The target is an SRPBCC domain-containing protein from Amycolatopsis, or possibly one domain of it. The site lies where a strand, a helix and the N-terminal segment come together, and the binder is a 121-residue nanobody.

Target sequence: MQVSGAQVWDFLVGREGVEIWLGPGAELGRELGAAYETANGTTGEIRGRTEGGELRLTWRPKDWDHDSTLRITVSGSEQKTTLRFHQEWLAGADEREEQRAYWTDVTERVVAALAER

Starting nanobody: QVQLQESGGGLVQAGGSLRLSCTYSGQISNIYLMGWFRQAPGKERETVATIRFRDDRTQYADAVKGRFTISRDNAKDTVYLEMNSLKPEDTAVYYCASLNIPGGTVDFYNWGQGTQVTVSS

Folding the sequences together gives this model.
Amino acid sequence: MQVSGAQVWDFLVGREGVEIWLGPGAELGRELGAAYETANGTTGEIRGRTEGGELRLTWRPKDWDHDSTLRITVSGSEQKTTLRFHQEWLAGADEREEQRAYWTDVTERVVAALAER
Amino acid sequence: QVQLQESGGGLVQAGGSLRLSCTYSGQISNIYLMGWFRQAPGKERETVATIRFRDDRTQYADAVKGRFTISRDNAKDTVYLEMNSLKPEDTAVYYCASLNIPGGTVDFYNWGQGTQVTVSS
């Protein structure tokens, strides 16, 4: 299956994709400032959304005393699409490792869902 | 970046066999899966077979199950498509493609230039 940027974006902001990266049963609002909470206690809010291209959120896992930011970007041409989960404002090595493991798992699950259609 | 070079296409009679090769180079440690795709004149490009690099799990389009086999040889950095019992309907340009995950980024399908397969009746 050829995977276009529009198909990747529609998947990520749709129900199936949101359940993968945000979590089962999670809902993602569409308005700036819309808050979310995951089943495992991560909270945040929407800080920006450009349809077909970018979603920006704050991302605060349970028991953290600070926010991080998450930027999800879909870019490229019809012949090559790139998807990126980019997280900033992580406080140290432990947070970097935990979040890297999370986004690695999410990435593989997103790829499996899109590559098997 | 991953660079791909297809070879092995050609003209074959129905019922015959061909083996396509796709040699890959460059940042190959980032390859998550590779696949063969095909495009017949006037039709959209379609998946033929894929192989996941982590465990060599394969998937096939229904139209080719039992006739085609995807495999890879790590020593030669090559993915193969063994095509048997070829039919005129298999006539197409065949493309090799890789899906790469460098450092939390997904690069969906990097394509080769294609190789023509023509199956005559």
């Amino acid at each position: 299956m050829q995977v276009s940027g529009a198909q990747v974006w529609d998947f990520l902001v749709g129900r199936e994709g949101v359940e993968i990266w945000l979590g089962p049963g999670a809902e993602l609002g569409r308005e700036l400032g819309a808050a979310y909470e995951t089943a495992n206690g991560t909270t945040g809010e929407i800080r920006g959304r450009t349809e077909g291209g970018e979603l920006r959120l704050t991302w605060r896992p349970k028991d953290w005393d600070h926010d991080s930011t998450l930027r999800i970007t879909v870019s490229g041409s019809e012949q090559k699409t790139t998807l990126r989960f980019h997280q900033e404002w992580l406080a140290g090595a432990d947070e970097r490792e935990e979040q890297r493991a999370y986004w690695t798992d999410v990435t593989e699950r997103v790829v499996a869902a899109l590559a098997e259609r | 970046q991953v660079q791909l070079q297809e070879s092995g296409g050609g003209l074959v009679q129905a019922g015959g066999s061909l083996r396509l090769s796709c040699t890959y180079s460059g940042q190959i440690s980032n390859i998550y899966l590779m696949g063969w795709f095909r495009q017949a004149p006037g039709k959209e490009r379609e998946t033929v077979a894929t192989i996941r690099f982590r465990d060599d799990r394969t998937q096939y389009a229904d139209a080719v199950k039992g006739r085609f086999t995807i495999s890879r040889d790590n020593a030669k950095d090559t993915v193969y498509l063994e095509m048997n019992s070829l039919k005129p309907e298999d006539t197409a340009v065949y493309y090799c493609a890789s899906l790469n995950i460098p450092g939390g980024t997904v690069d969906f399908y990097n394509w080769g230039q294609g190789t023509q397969v023509t199956v005559s009746s």

Residues are numbered sequentially along each chain, without an antibody numbering scheme. At the outset, the nanobody's CDR3 pairs its backbone with target strand residues Thr81 and Leu83, while CDR1 and CDR2 reach the helix at Glu108. All structures and binding changes here are computational predictions, not measurements. Each mutant is built from the best design so far, called the template, and compared with it.

The substitution V106E is predicted to be highly damaging. In CDR3, Val106 makes a backbone hydrogen bond with target Leu83 and packs against Leu83 and Val111. The mutant has no reliable pose, plausibly because a charge is costly to bury between these hydrophobic side chains.

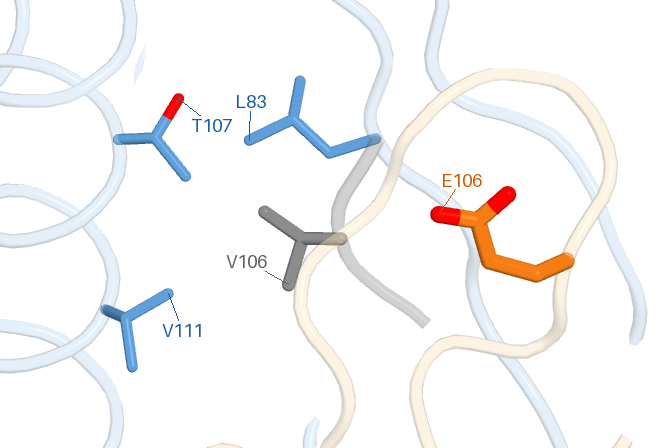
V106E laid onto the template's pose near Leu83, Thr107 and Val111, with the old side chain gray, the new one orange and target residues blue. Dashes in these pictures mark polar contacts in a single prediction; a bond that most other predictions lack is treated as absent in the text.

F108Y is also expected to hurt badly. CDR3's Phe108 sits among target Val3, Val8, Thr81, Leu83 and Leu114, its backbone bonded to Thr81. With tyrosine, no convincing complex emerges, suggesting that this largely nonpolar pocket lacks room or a partner for a hydroxyl.

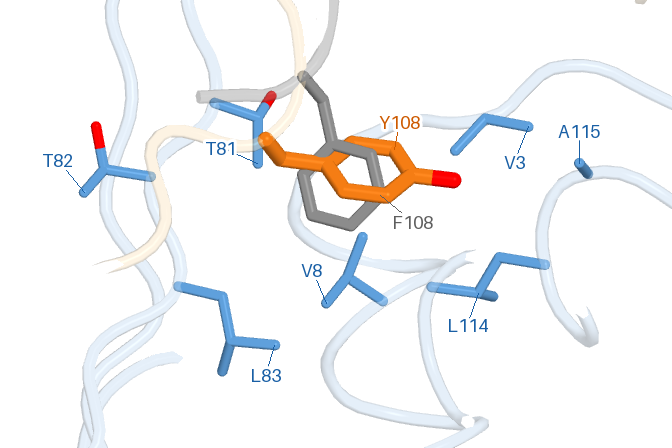
F108Y with target Val3, Val8, Thr81, Leu83 and Leu114.

Together, Y32A and R54K are predicted to be severely damaging. Tyr32 in CDR1 rests on target Glu108 and Val111, and Arg54 in CDR2 forms a salt bridge with Glu108. Alanine removes the ring while lysine keeps the charge, but the mutant cannot be placed with confidence and neither substitution is isolated.

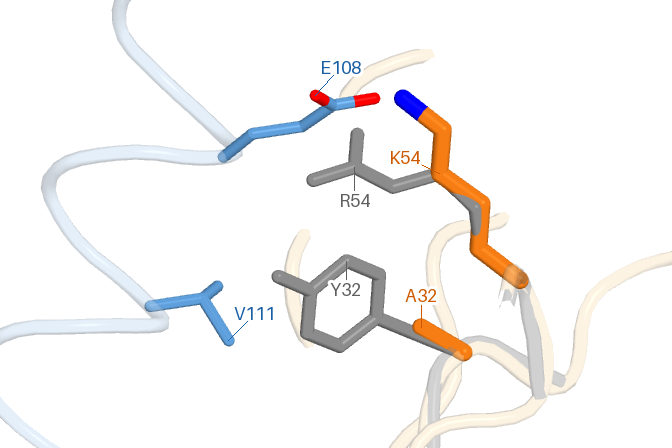
Y32A and R54K laid onto the template's pose beside target Glu108 and Val111.

G104S is expected to help. Gly104 in CDR3 only grazes the target, whereas serine hydrogen-bonds to the backbone of target Phe85 through both its backbone and its side chain, possibly extending the strand pairing. The binder's Tyr32 and Gln59 also gain hydrogen bonds to target Glu116. This mutant becomes the template.

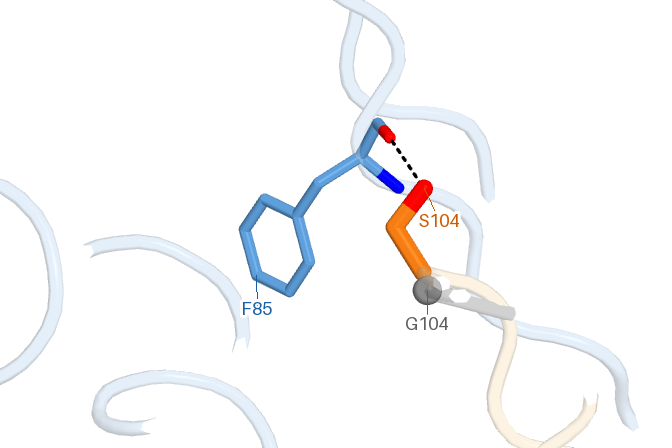
G104S beside target Phe85.

L99I is predicted to be tolerated. Either side chain at this CDR3 position packs on target Val111, as might be expected of hydrophobic residues of equal size. With no clear gain, the template keeps leucine.

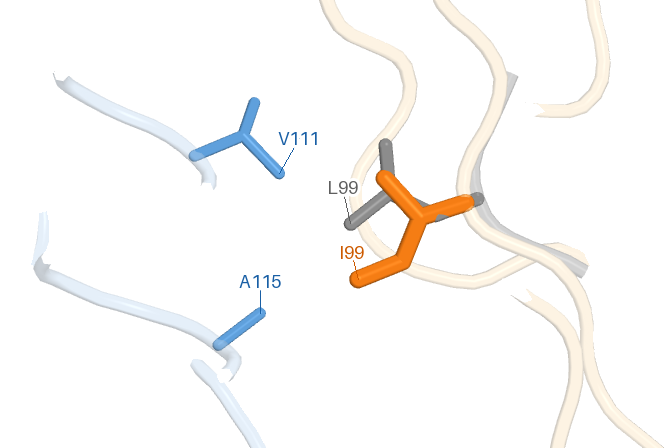
L99I near target Val111 and Ala115.

D107E is predicted to be advantageous. CDR3's Asp107 lies against target Lys80 and hydrogen-bonds to Thr82. Glutamate gives up that bond but adds a salt bridge with Lys80, which its extra methylene may help it reach. The substitution is carried forward.

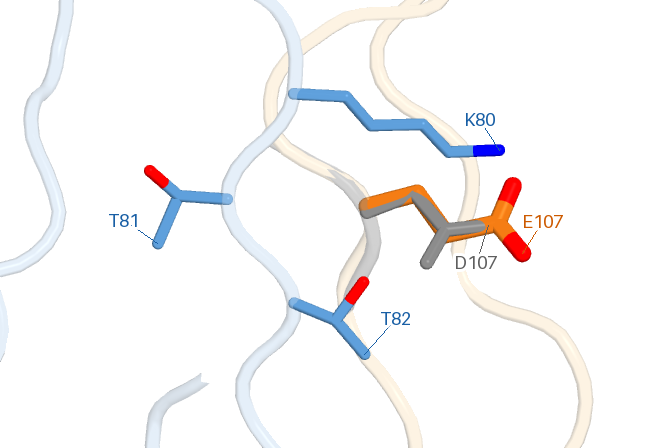
D107E with target Lys80, Thr81 and Thr82.

T105V is expected to make little difference. Thr105 in CDR3 skims the target strand, and valine, similar in shape but nonpolar, packs on target Arg84. The added contact brings no clear benefit, so threonine stays.

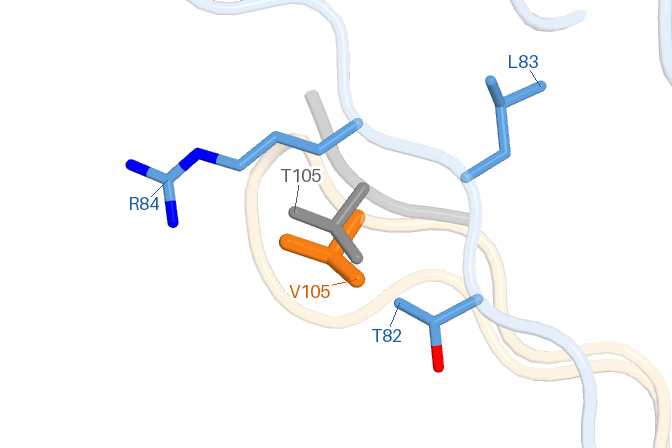
T105V alongside target Thr82, Leu83 and Arg84.

Combining R54K and Q59H in CDR2 is expected to help. Lys54 preserves the salt bridge with target Glu108. Gln59 touches target Glu116 and bonds to its backbone, while histidine trades that bond for packing across Glu116 and Arg117. Elsewhere, the binder's Thr105 and Tyr109 gain packing, and Ser104 loses its backbone-to-backbone bond. Both substitutions enter the template, and the credit cannot be divided. Lysine's acceptance here suggests that Y32A was the problem in the earlier pair.

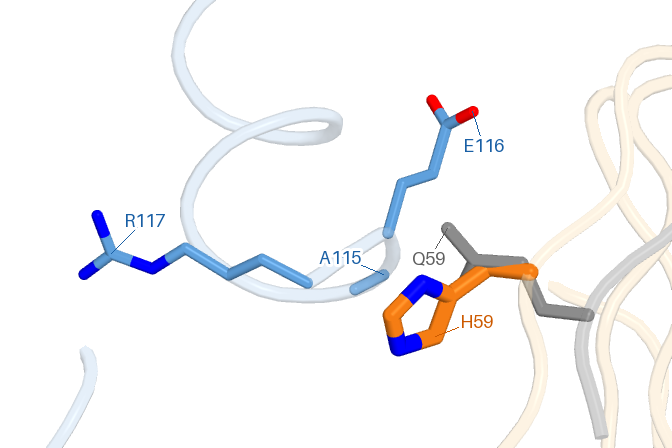
Q59H near target Ala115, Glu116 and Arg117.

The CDR3 pair L99I and Y109W is predicted to be damaging. Ile99 still meets target Val111, but where Tyr109 packs on target Val3, tryptophan merely brushes the area. The binder's Arg57 also loses a salt bridge with target Glu116. Since L99I alone is tolerated in an earlier template, the bulkier ring is the likelier cause.

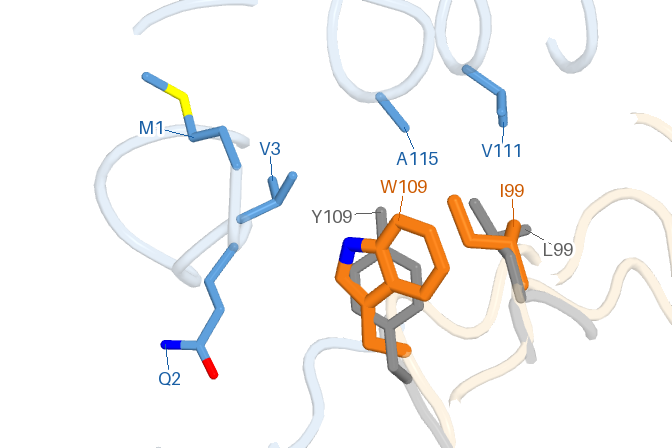
Y109W and L99I with target Met1, Gln2, Val3, Val111 and Ala115.

R57E with E107P is expected to hurt greatly. In the template, CDR2's Arg57 pairs with target Glu116, and Glu107 with target Lys80. The mutant yields no dependable pose. Either substitution could be responsible: one sets an acid against an acid, and the other removes a charge and may distort the strand pairing.

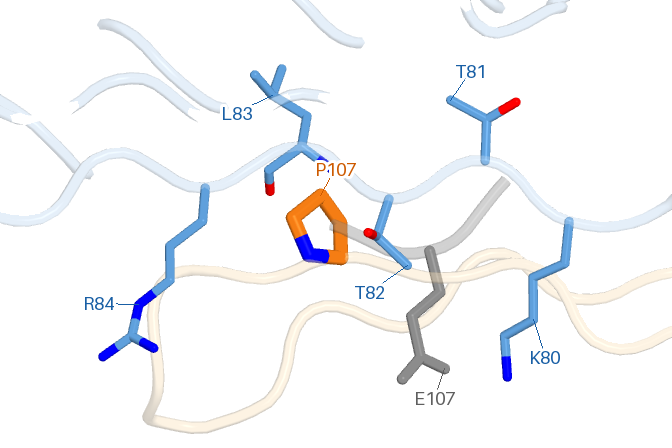
E107P laid onto the template's pose along target Lys80 to Arg84.

H59Q with V106I is predicted to be tolerated. Gln59 exchanges histidine's contact with target Arg117 for a hydrogen bond to the Glu116 backbone. Ile106 keeps the backbone bond to target Leu83 and extends its packing from Val111 to Leu83, Thr107 and Val110, but the binder's Arg57 loses its salt bridge. These effects may offset one another, and the template is unchanged.

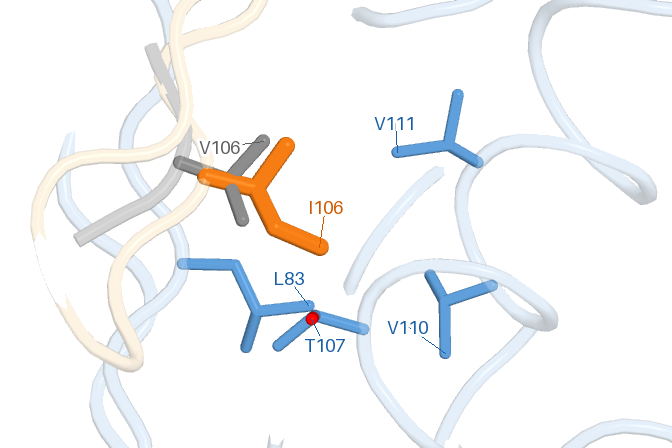
V106I among target Leu83, Thr107, Val110 and Val111.

L99K is predicted to be very damaging. It replaces the leucine on target Val111 with a charged side chain, and no credible pose results. Given that isoleucine is accepted, the position appears to need nonpolar character more than one exact shape.

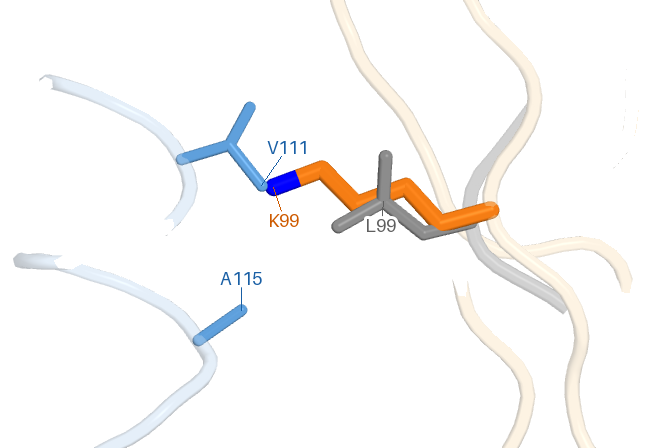
L99K laid onto the template's pose near target Val111 and Ala115.

For V106L, the prediction is a large loss. Leucine retains valine's backbone bond and Val111 contact and adds packing on target Leu83 and Thr107, so the local contacts do not explain the result. In CDR2, however, Arg57 loses its salt bridge and His59 leaves target Arg117. Valine and isoleucine both branch at the beta carbon, which favors strand geometry and may be what leucine lacks.

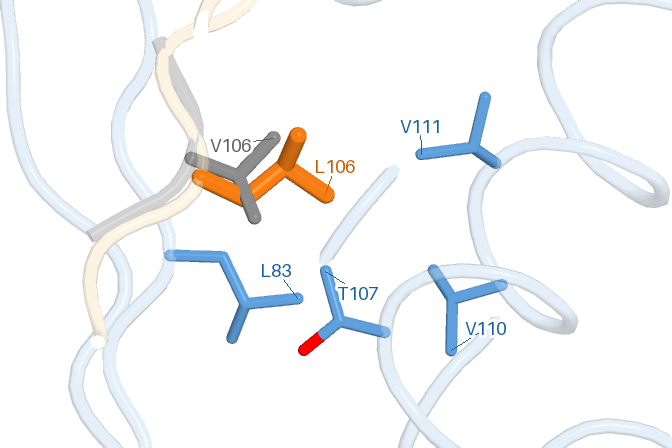
V106L among target Leu83, Thr107, Val110 and Val111.

The reversion E107D is expected to hurt substantially. Aspartate keeps the packing and salt bridge with target Lys80 and even regains the bond to Thr82, so charge pairing alone cannot explain glutamate's advantage. The binder's Arg57 and His59 lose their contacts with target Glu116, hinting that the shorter side chain shifts how the nanobody sits.

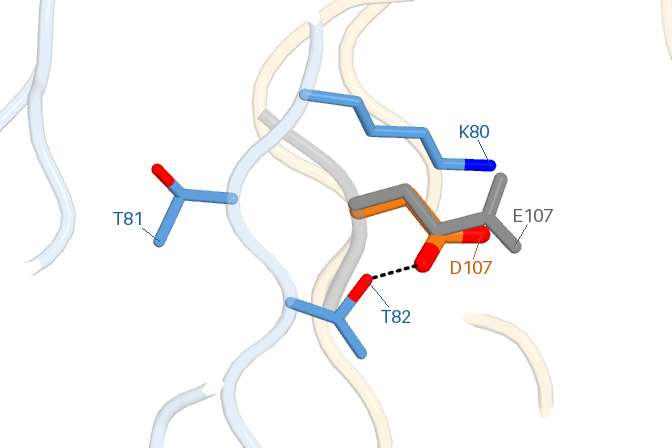
E107D with target Lys80, Thr81 and Thr82.

R52I is predicted to be damaging. In the template, CDR2's Arg52 forms a salt bridge with target Glu116, whereas isoleucine makes no lasting target contact. The binder's Leu33 and His59 also leave Glu116, and Lys54 loses its bridge to Glu108. A long, positive side chain seems to help hold this flank in place.

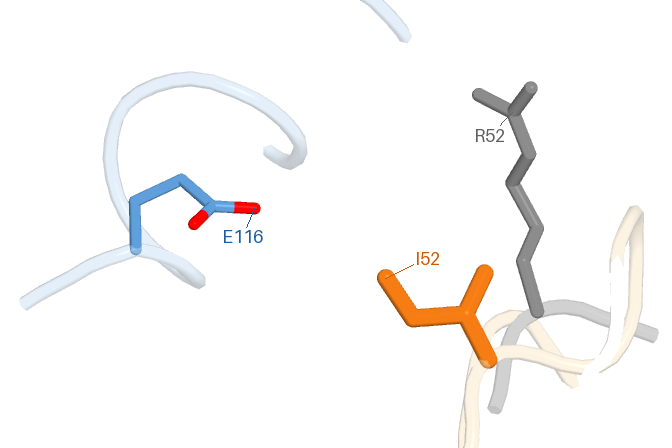
R52I near target Glu116.

F108I is expected to hurt. Isoleucine keeps the backbone bond to target Thr81 and the contact with Val3, but loses phenylalanine's packing on Val8, Thr81 and Leu114. It probably underfills the pocket. Taken with the tyrosine mutant, this points to a need for both bulk and a nonpolar tip.

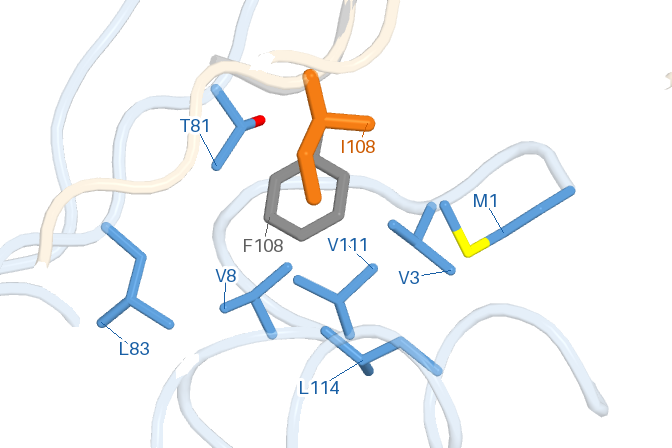
F108I with target Val3, Val8, Thr81, Leu83 and Leu114.

I101S and Y109K together are predicted to be strongly damaging. In the template's CDR3, Ile101 only just reaches target Thr107, while Tyr109 rests on target Val3. Both become more polar, and the mutant's placement is unreliable. Losing the ring on Val3 may matter, but the two effects cannot be separated.

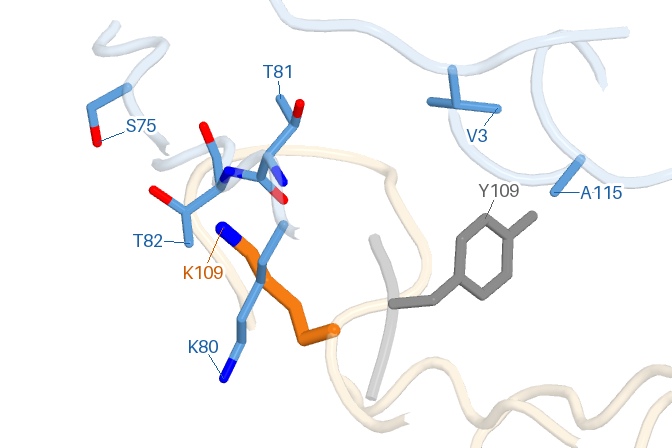
Y109K laid onto the template's pose near target Val3, Lys80 and Ala115.

Y32K is expected to hurt considerably. Lysine gains a salt bridge with target Glu108 but gives up tyrosine's packing on Glu108 and Val111, and the binder's Leu33, Arg57 and His59 lose contacts with target Glu116. As the alanine mutant also suggests, the ring's broad surface seems important, and a new charge pair does not replace it.

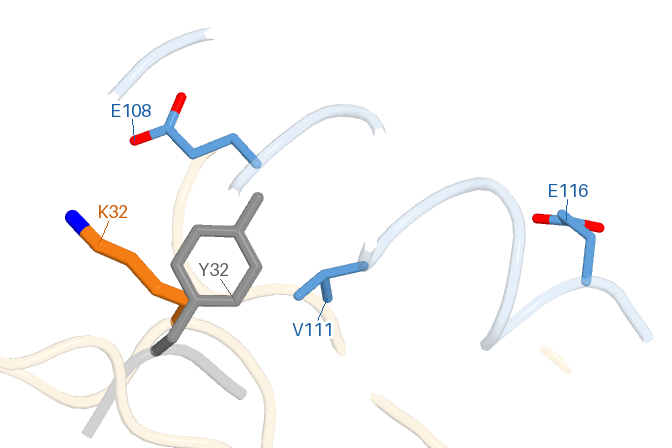
Y32K with target Glu108, Val111 and Glu116.

The reversion S104G is predicted to be advantageous. In this template, Ser104 no longer bonds to target Phe85 and only skirts the surface. Glycine makes little contact either, but the neighboring Thr105 gains a hydrogen bond to target Arg84, perhaps because the loop can bend more freely. Glycine is kept, showing that a substitution's value can change as the rest of the design changes.

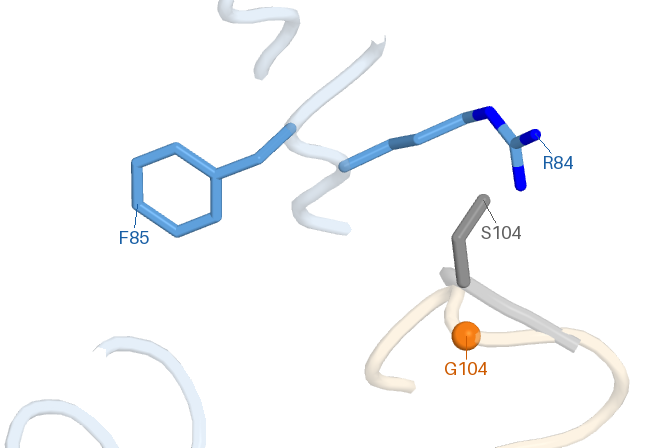
S104G near target Arg84 and Phe85.

This mutant is the best design overall. It differs from the start by R54K, Q59H and D107E, has a confidently modelled interface, and is predicted to bind far better.

Final nanobody: QVQLQESGGGLVQAGGSLRLSCTYSGQISNIYLMGWFRQAPGKERETVATIRFKDDRTHYADAVKGRFTISRDNAKDTVYLEMNSLKPEDTAVYYCASLNIPGGTVEFYNWGQGTQVTVSS

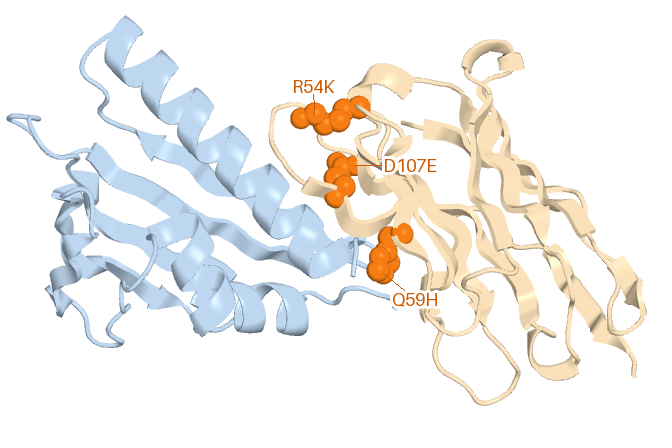
The final complex, with the target pale blue, the binder pale orange and side chains that differ from the start as orange spheres.

Against this target, the predictions favor a CDR3 that pairs its backbone with target Thr81 and Leu83 and presents well-fitted hydrophobic side chains. Binder position 108 does best with phenylalanine, reaching target Val3, Val8 and Leu114. Around target Val111, the preferences are valine or possibly isoleucine at binder position 106, leucine or isoleucine at 99, and tyrosine at 32. Tyrosine also appears to suit position 109, on target Val3.

Around that core, the predictions favor complementary charges: binder Glu107 for target Lys80, Lys54 for target Glu108, and Arg57 for target Glu116, with His59 packed alongside. Arg52 is worth keeping too, although its salt bridge is not among the final contacts. The choice between glycine and serine at 104 depends on the template. The changes to avoid are charges at binder positions 32, 99 and 106, leucine at 106, aspartate at 107, and a hydroxyl or a smaller side chain at 108. An added local contact is not enough on its own, since several mutants gain one while losing others across the interface.